Fitting an antibody to a mixed surface on an NrtR winged helix domain

A surface that intersperses charged and hydrophobic side chains poses a chemical problem: a binder must cover the nonpolar patches without stranding nearby charges. Here that surface belonged to the NrtR DNA-binding winged helix domain-containing protein from Iodobacter, and the binder was an antibody Fv. Every structure and outcome below came from computation, with no affinity measured.

Target sequence: MMPIFCLPERFTIAQLKSVTEAIIEKPVQRKSLMHRIEVSSIFNISDEKISSGGRLAQLYSLKPGADLMNFERNLSS

Starting Fv: VH: EVKLVESGGDLVKPGGSLKLSCAASGFTFEDYAMSWVRQTPDKRLEWVATISTSGRSKYYPDSVKGRFTISRDNAKNTLYLQIDSLKSEDTAIYFCARESLFGLLDYWGQGTSVTVSS VL: DIVMTQSPATLSVTPGDRVSLSCRASQTIDGYIHWYQQKSHESPRLLIKFDEYPTSGIPSRFSGSGSGSDFTLSINSVEPEDVGVYYCQNYNAFLFTFGGGTKLEIK

Computed backbone of the complex, before any changes:
Amino acid sequence: MMPIFCLPERFTIAQLKSVTEAIIEKPVQRKSLMHRIEVSSIFNISDEKISSGGRLAQLYSLKPGADLMNFERNLSS
Amino acid sequence: EVKLVESGGDLVKPGGSLKLSCAASGFTFEDYAMSWVRQTPDKRLEWVATISTSGRSKYYPDSVKGRFTISRDNAKNTLYLQIDSLKSEDTAIYFCARESLFGLLDYWGQGTSVTVSS
Amino acid sequence: DIVMTQSPATLSVTPGDRVSLSCRASQTIDGYIHWYQQKSHESPRLLIKFDEYPTSGIPSRFSGSGSGSDFTLSINSVEPEDVGVYYCQNYNAFLFTFGGGTKLEIK
Repeated sequence: MMPIFCLPERFTIAQLKSVTEAIIEKPVQRKSLMHRIEVSSIFNISDEKISSGGRLAQLYSLKPGADLMNFERNLSS
Repeated sequence: EVKLVESGGDLVKPGGSLKLSCAASGFTFEDYAMSWVRQTPDKRLEWVATISTSGRSKYYPDSVKGRFTISRDNAKNTLYLQIDSLKSEDTAIYFCARESLFGLLDYWGQGTSVTVSS
Repeated sequence: DIVMTQSPATLSVTPGDRVSLSCRASQTIDGYIHWYQQKSHESPRLLIKFDEYPTSGIPSRFSGSGSGSDFTLSINSVEPEDVGVYYCQNYNAFLFTFGGGTKLEIK
């Protein structure tokens, strides 16, 4: 069983999407993921951004005590 | 209750400068990126600045870059916009807005009016 | 730069009408649109998130749809309180772009 903790402490939406798709073994639409992130209230916006391929990307983190497995499970349903 | 109150709007001459303020309450100010959006007399909305939670990153459209400076004082729960080299096209109502996530401006202030006239 | 074009500029309707407000991007966007409502003498209010997801507390008569470059805000039965200007907004690479707005008014 691959642990869900392959996600770094601070991550991009693209990284979260890739991890989520690997866990639920199906593609996830970006807008659906972003909506679920926004309503879940388990994510914090980081002050840091990362340059990837010449584009800036916002970094995010989980709030203390957040249950990422429940978040991933709810996406598959 | 989330509340944003802008101030500092005035009647000014071209070439002048103005500093706008936005007092925030009802939320943890330092946890949110903040934006300024202006509404011109023709009712168009134009984004003019965004600042990250700590104030370390600042973003502007090309139309105002070099003239506008966004800043924040997290200890005072206050957002600022410094506008230099004022032009007639800067005439607008300036709104302070809180960014939730992904470019969502979920709370807006009442706006402060800036008029640039000879 | 991406230009967001809203049509029509003004829409005059009778209460109870079903209406559709159009927002078109100048190129196919791989992102999302947010919709805002501004009533007379008020600040804009977030209405629809990510093309289609209503903000909490928004009446069920409002819905959003679309993808790519063509997006629609629908009101399935207009009420007099819906009078105002509606703006679409694109967010991409830390840049915000608003459409020109559609004014909704009651005849």

The prefixes H: and L: mark the antibody's heavy and light chains, each numbered sequentially, and unprefixed residues belong to the target. Initially, the light chain faced the helical stretch from Lys31 to Glu38, CDR-H3 lay against Ile13, Met34, Ile37, Ile45 and Tyr60, and CDR-H2 met the loop residue Asp47. Each design was compared with the baseline, the best design up to that point.

Design 1. The H:p.Ser57Tyr + H:p.Tyr59Phe + H:p.Ser100Pro + L:p.Tyr53Val variant was predicted to bind far less strongly. Phenylalanine lacks the hydroxyl with which H:Tyr59 had hydrogen-bonded to Lys49, and valine lacks the ring that L:Tyr53 had laid against His35. Both serines had been peripheral. No reliable pose emerged, so the cause remained unresolved.

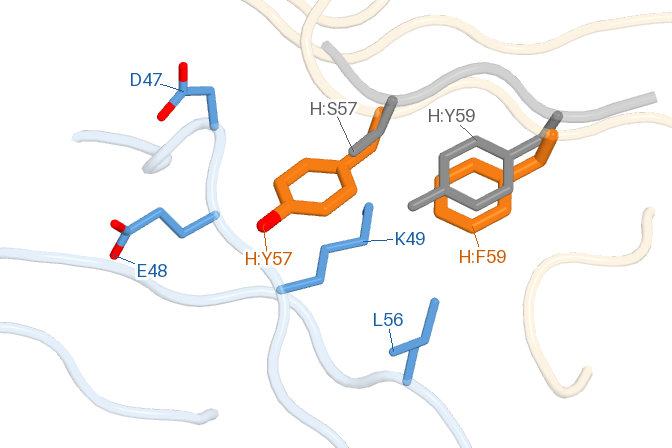
H:p.Ser57Tyr + H:p.Tyr59Phe near Asp47 and Lys49, with old side chains gray, new ones orange and target residues blue. Each close-up shows one of several predicted models, with close polar atoms joined by dashes; only those that persist from model to model count as bonds in the text.

Design 2. Incorporating H:p.Tyr59Pro + H:p.Ser100Ala + H:p.Leu101Phe + L:p.Tyr53Arg sharply reduced predicted affinity. The same two tyrosines were removed, and a bulkier ring replaced the CDR-H3 leucine that had rested on Ile45 and Tyr60. Lost contacts or crowding could have contributed, but the complex was too uncertain to tell.

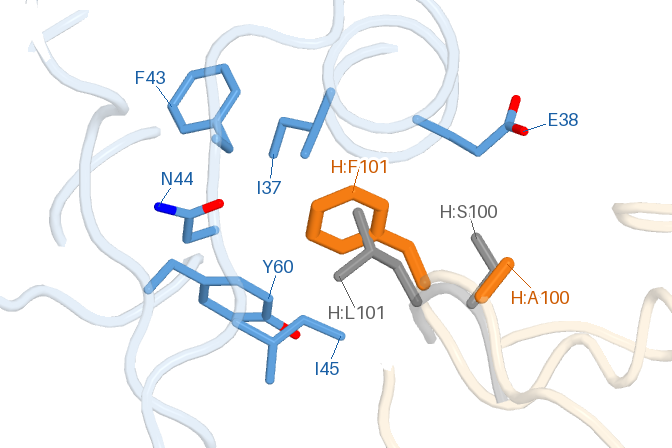
H:p.Leu101Phe + H:p.Ser100Ala beside Ile37, Glu38, Ile45 and Tyr60.

Design 3. H:p.Ala33Trp + L:p.Phe94Asn amounted to a predicted upgrade to binding. In CDR-H1, alanine had made no lasting contact, whereas tryptophan reached Ile45. In CDR-L3, asparagine gave up phenylalanine's packing against Lys49, Leu56, Ala57 and Gln58, only grazing Lys49. H:Tyr59 also lost its hold on Lys49, while H:Ser100 settled against Glu38. Covering the hydrophobic Ile45 may have outweighed the losses, though neither edit was tested alone. Both entered the baseline.

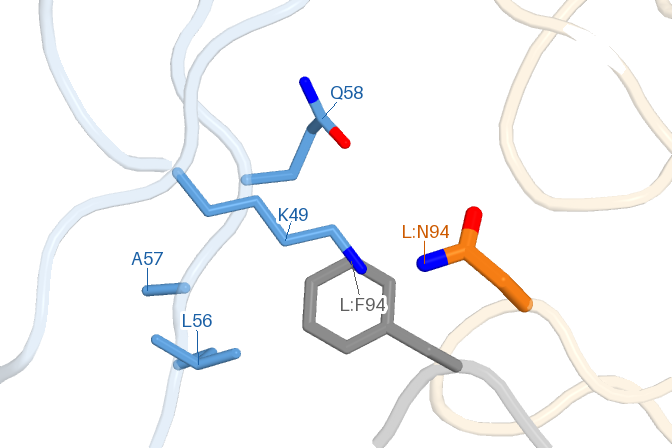
L:p.Phe94Asn beside Lys49, Leu56, Ala57 and Gln58.

Design 4. With H:p.Arg56Gly + H:p.Ser57Arg + H:p.Tyr59His + L:p.Tyr53Ile, the antibody was expected to bind the target much worse. The three CDR-H2 residues had only brushed Asp47 or Lys49 in this baseline, so the clearest contact at stake was that of L:Tyr53 with His35. Shifting arginine along the loop might also have disturbed its shape, but there was no dependable pose to inspect.

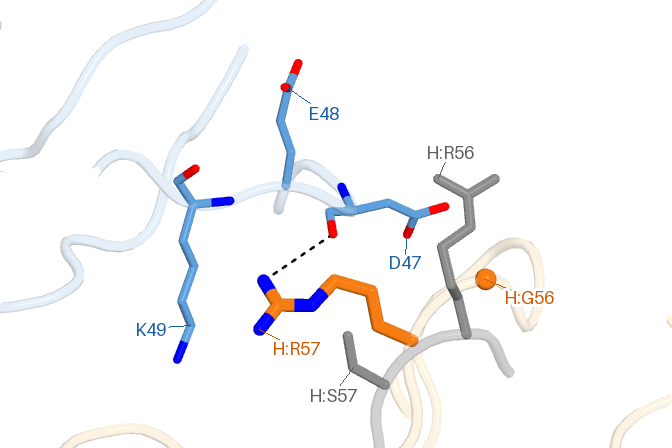
H:p.Ser57Arg + H:p.Arg56Gly near Asp47, Glu48 and Lys49.

Design 5. The H:p.Ser52Arg + H:p.Thr53Asp + L:p.Glu52Arg + L:p.Tyr53Leu variant was modelled as a far weaker binder. H:Ser52 and H:Thr53 had hydrogen-bonded to Asp47, L:Glu52 had formed a salt bridge with Lys31, and L:Tyr53 had covered His35. No credible pose was found. Placing an acid near Asp47 and a base near Lys31 plausibly turned attraction into repulsion on both chains.

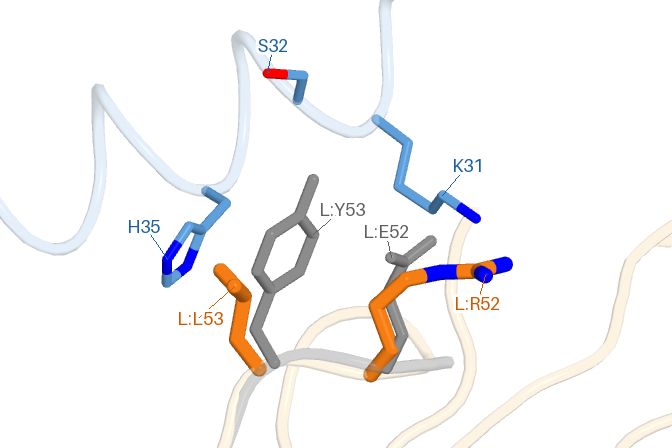
L:p.Tyr53Leu + L:p.Glu52Arg near Lys31, Ser32 and His35, with the variant laid onto the earlier design's pose.

Design 6. Incorporating L:p.Asn92Asp + L:p.Ala93Asp boosted predicted affinity. Neither CDR-L3 position had steadily engaged the target. L:Asp93 now lay against Ala57 and Gln58, hydrogen-bonding to the Gln58 backbone and, through its own backbone, to Lys49. L:Asp92 skimmed Arg55 and Leu56. H:Trp33 added contacts with Ser46, Asp47 and Lys49, although H:Ser100 let go of Glu38. Acids probably suited this region because Lys49 and Arg55 make it basic. The pair was carried forward.

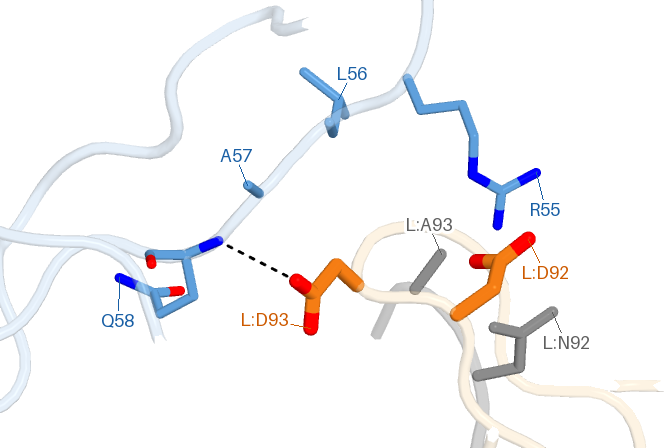
L:p.Ala93Asp + L:p.Asn92Asp beside Arg55, Leu56, Ala57 and Gln58.

Design 7. H:p.Leu101Pro + L:p.Tyr32Lys represented a large downgrade to computed binding. Proline kept the leucine's contacts with Ile45 and Tyr60 but lost Ile37 and Glu38. In CDR-L1, lysine abandoned the tyrosine's packing on Met34 and brought a positive charge close to Arg55. Uncovering methionine while adding repulsion was a plausible cost, and a new salt bridge from L:Asp92 to Arg55 did not rescue the design.

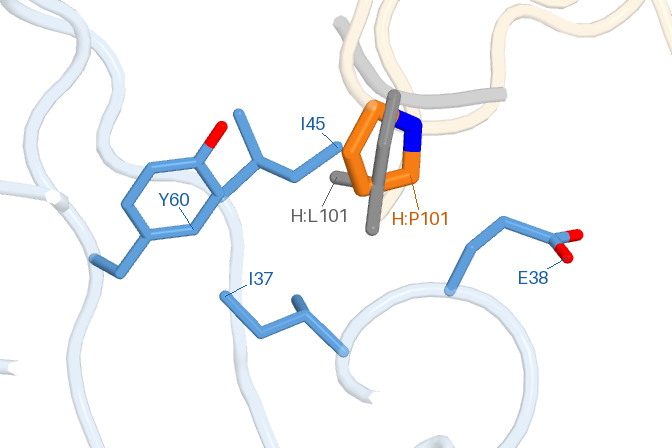
H:p.Leu101Pro beside Ile37, Glu38, Ile45 and Tyr60.

Design 8. Once H:p.Asp31Trp + L:p.Asn94Thr was made, the antibody was predicted to bind worse. The CDR-H1 tryptophan merely grazed Ile45, as the aspartate had, so its bulk added little contact. L:Asn94 had by now settled against Leu56, whereas threonine only brushed Leu56 and Lys49. That looser fit may have contributed.

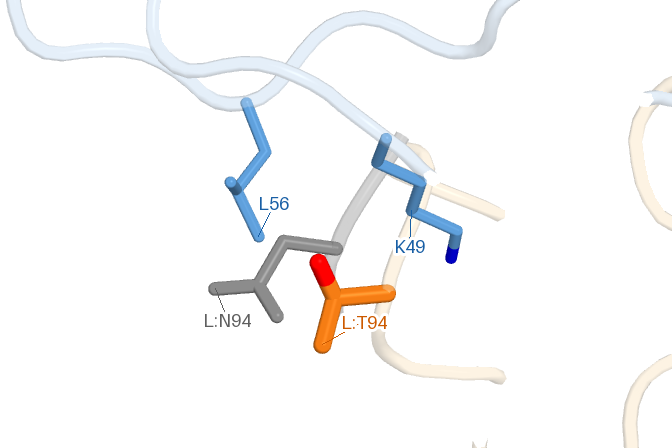
L:p.Asn94Thr near Lys49 and Leu56.

Design 9. The H:p.Arg56Tyr + H:p.Leu101Trp + L:p.Lys49Tyr + L:p.Asp51Ser variant bound far less strongly in the prediction. It removed the charges behind three salt bridges: H:Arg56 to Asp47, the framework residue L:Lys49 to Glu38, and L:Asp51 to Lys31. Tryptophan also demanded more room where leucine had fitted among Ile37, Glu38, Ile45 and Tyr60. With no trustworthy pose, these possible costs could not be separated.

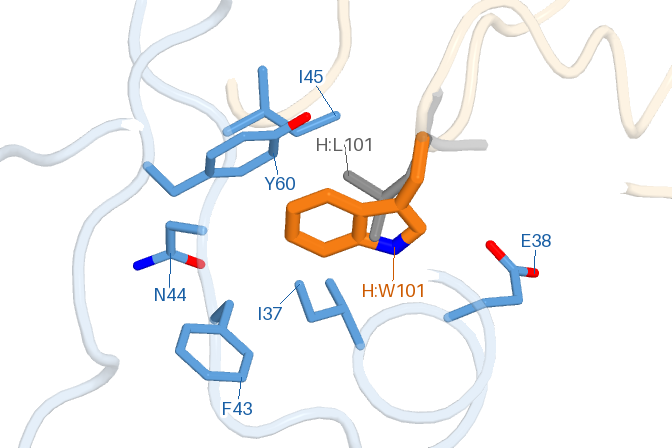
H:p.Leu101Trp beside Ile37, Glu38, Ile45 and Tyr60.

Design 10. Incorporating H:p.Trp33Leu + H:p.Ser100Gly lowered the expected affinity. Tryptophan had spanned Ile45, Asp47, Lys49 and Gln58 and hydrogen-bonded to the Ser46 backbone. Leucine, smaller and lacking a side-chain donor, kept only Ile45. Glycine lost a faint contact with Glu38 and may have loosened CDR-H3, but the missing indole was the more visible change.

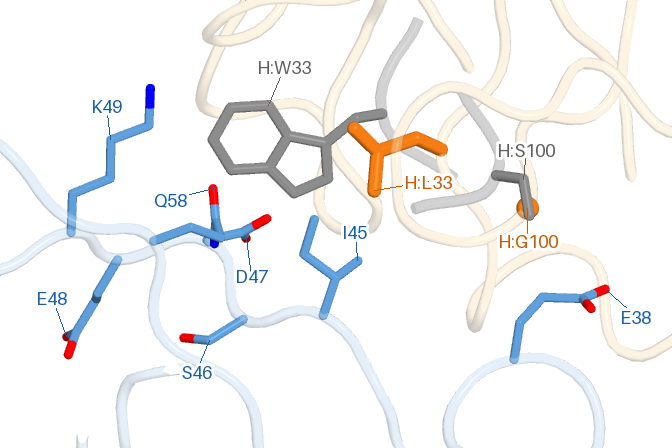
H:p.Trp33Leu + H:p.Ser100Gly near Glu38, Ile45, Ser46, Asp47 and Lys49.

Design 11. H:p.Leu101Lys + L:p.Asp93Ile came out as a major downgrade to predicted binding. Lysine still touched Ile37 and Tyr60 but left Ile45 and Glu38, bringing charge to a largely nonpolar patch. Isoleucine shifted toward Gly54 and Arg55, forfeiting the aspartate's hydrogen bonds to Lys49 and Gln58. Both edits seemed chemically mismatched, even though H:Glu99 gained a salt bridge with Lys49.

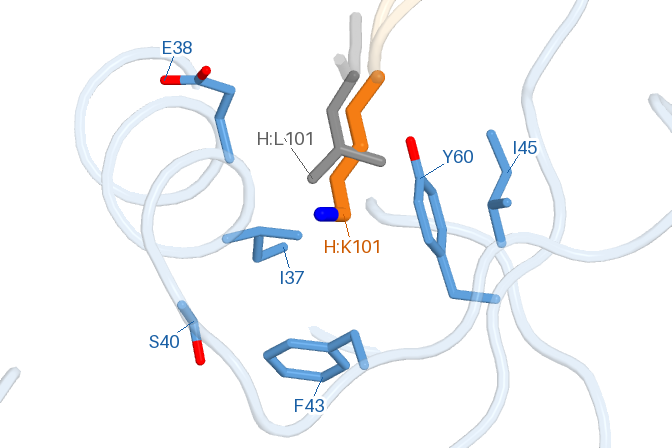
H:p.Leu101Lys beside Ile37, Glu38, Ile45 and Tyr60.

Design 12. Given H:p.Ser54Pro + L:p.Tyr53Arg, the antibody was computed to bind much worse. H:Ser54 had hydrogen-bonded to Asp47 through both side chain and backbone, and proline has neither a hydroxyl nor a backbone NH. Arginine replaced the ring against His35 with a positive charge on a helix that also carries Lys31. Either edit could explain why the pose became unreliable.

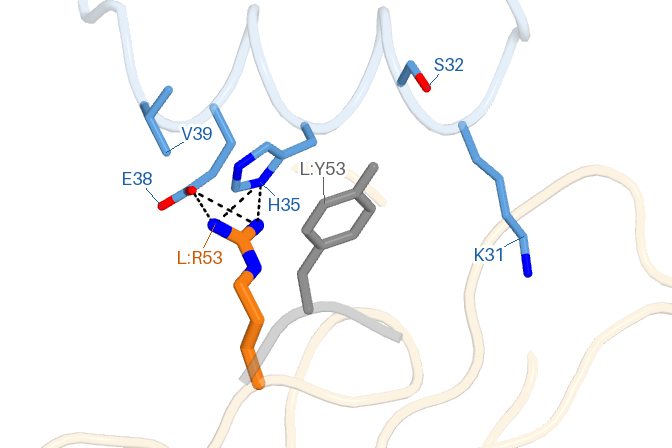
L:p.Tyr53Arg near Lys31, His35 and Glu38.

Design 13. The H:p.Ser57Thr + H:p.Leu101Pro + H:p.Leu104Val + L:p.Leu95Ile variant was predicted to bind more strongly. Threonine lost the serine's hydrogen bond to the Asp47 backbone, and proline retained only Ile45. Valine kept the leucine's contact with Glu38, and L:Ile95, like its predecessor, made no steady contact. H:Ser100 regained packing and a hydrogen bond with Glu38, while H:Trp33 left Asp47 and Lys49 and moved its hydrogen bond from the Ser46 backbone to that of Ile45.

These contacts did not readily explain the gain, although proline may have stiffened CDR-H3 usefully. Its presence here suggested that L:p.Tyr32Lys had been the main liability in design 7. All four edits joined the baseline.

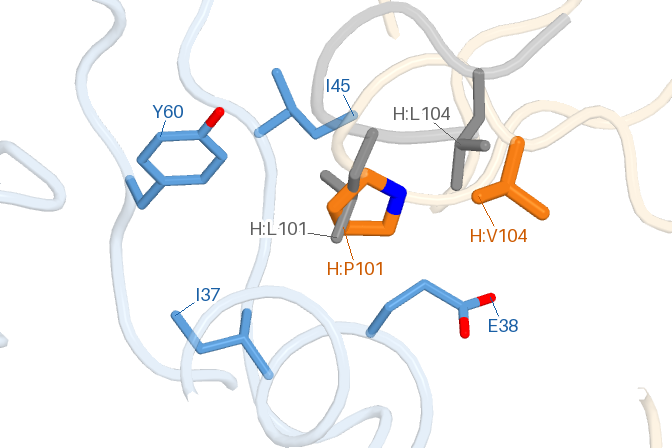
H:p.Leu101Pro + H:p.Leu104Val beside Ile37, Glu38, Ile45 and Tyr60.

Design 14. Incorporating H:p.Trp33Tyr + H:p.Thr53Ser + H:p.Pro101Leu + L:p.Asn94Phe reduced modelled affinity. Tyrosine stayed on Ile45 but hydrogen-bonded to the Ser46 backbone instead, and serine, like threonine, remained marginal. Leucine recovered Ile37, Glu38 and Tyr60, while phenylalanine traded a hydrogen bond with Lys49 for packing on Ile45. Broader hydrophobic contact was therefore not enough, perhaps because of the altered polar contacts.

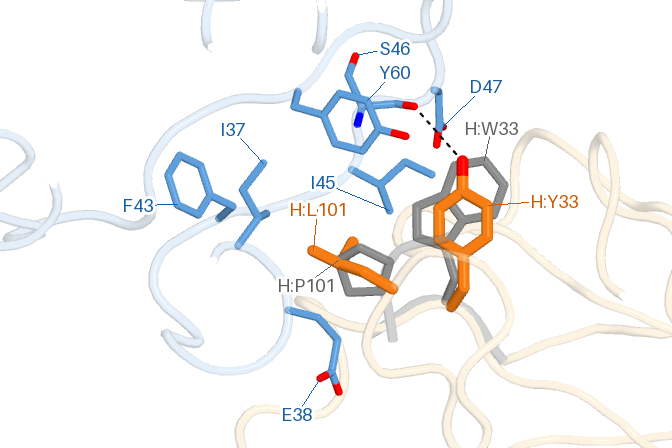
H:p.Pro101Leu + H:p.Trp33Tyr near Ile37, Ile45, Ser46 and Tyr60.

Design 15. H:p.Glu30Ser + L:p.Asp51Val registered as a steep downgrade to predicted binding. Neither glutamate nor serine at H:30 steadily touched the target. Valine in CDR-L2 still lay against Lys31 but could not replace the aspartate's salt bridge, making that lost charge pair the likelier cause.

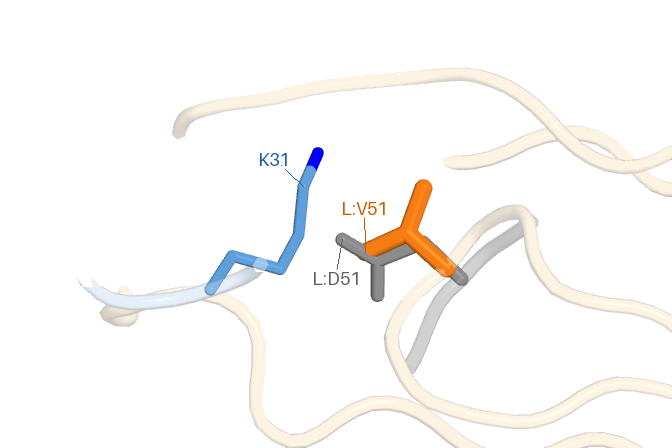
L:p.Asp51Val beside Lys31.

Design 13 was the best overall, with a confidently modelled interface and far better predicted binding than the start. It carried H:p.Ala33Trp + H:p.Ser57Thr + H:p.Leu101Pro + H:p.Leu104Val + L:p.Asn92Asp + L:p.Ala93Asp + L:p.Phe94Asn + L:p.Leu95Ile.

Final Fv: VH: EVKLVESGGDLVKPGGSLKLSCAASGFTFEDYWMSWVRQTPDKRLEWVATISTSGRTKYYPDSVKGRFTISRDNAKNTLYLQIDSLKSEDTAIYFCARESPFGVLDYWGQGTSVTVSS VL: DIVMTQSPATLSVTPGDRVSLSCRASQTIDGYIHWYQQKSHESPRLLIKFDEYPTSGIPSRFSGSGSGSDFTLSINSVEPEDVGVYYCQNYDDNIFTFGGGTKLEIK

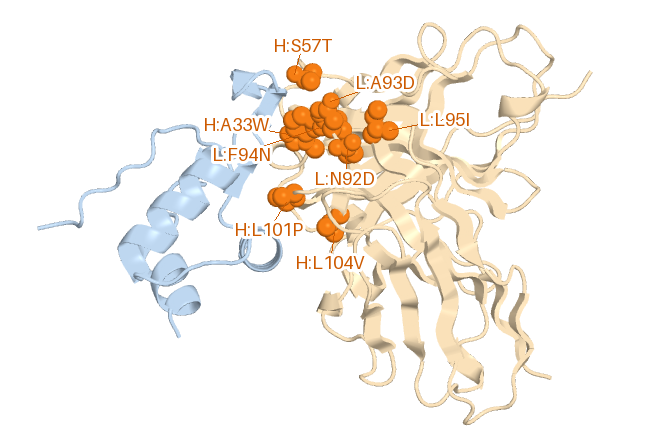
The whole final complex, with the target pale blue, the binder pale orange and side chains that differ from the start as orange spheres.

For this target, the predictions favored a nonpolar core bordered by matched charges, though edits always came in groups and individual roles remain inferences. The core used tryptophan at H:33 and proline at H:101 against Ile45, the never-edited H:Phe102 against Ile13, Met34, Ile37 and Tyr60, and aromatic rings at L:32, L:50 and L:53 over Met34 and His35.

Around that core, the models favored acids at L:51 and L:52 for Lys31, and L:Asp93 with the polar L:Asn94 for the target's Lys49. Glu38 paired with L:Lys49 and the H:Ser100 hydroxyl, and Asp47 with H:Ser52, H:Ser54 and H:Arg56. The predictions argued against neutralizing or reversing these charges, placing lysine at L:32, putting a charged or aromatic side chain at H:101, and replacing H:Trp33 or L:Tyr53. Every design that lacked that tyrosine also lacked a reliable pose.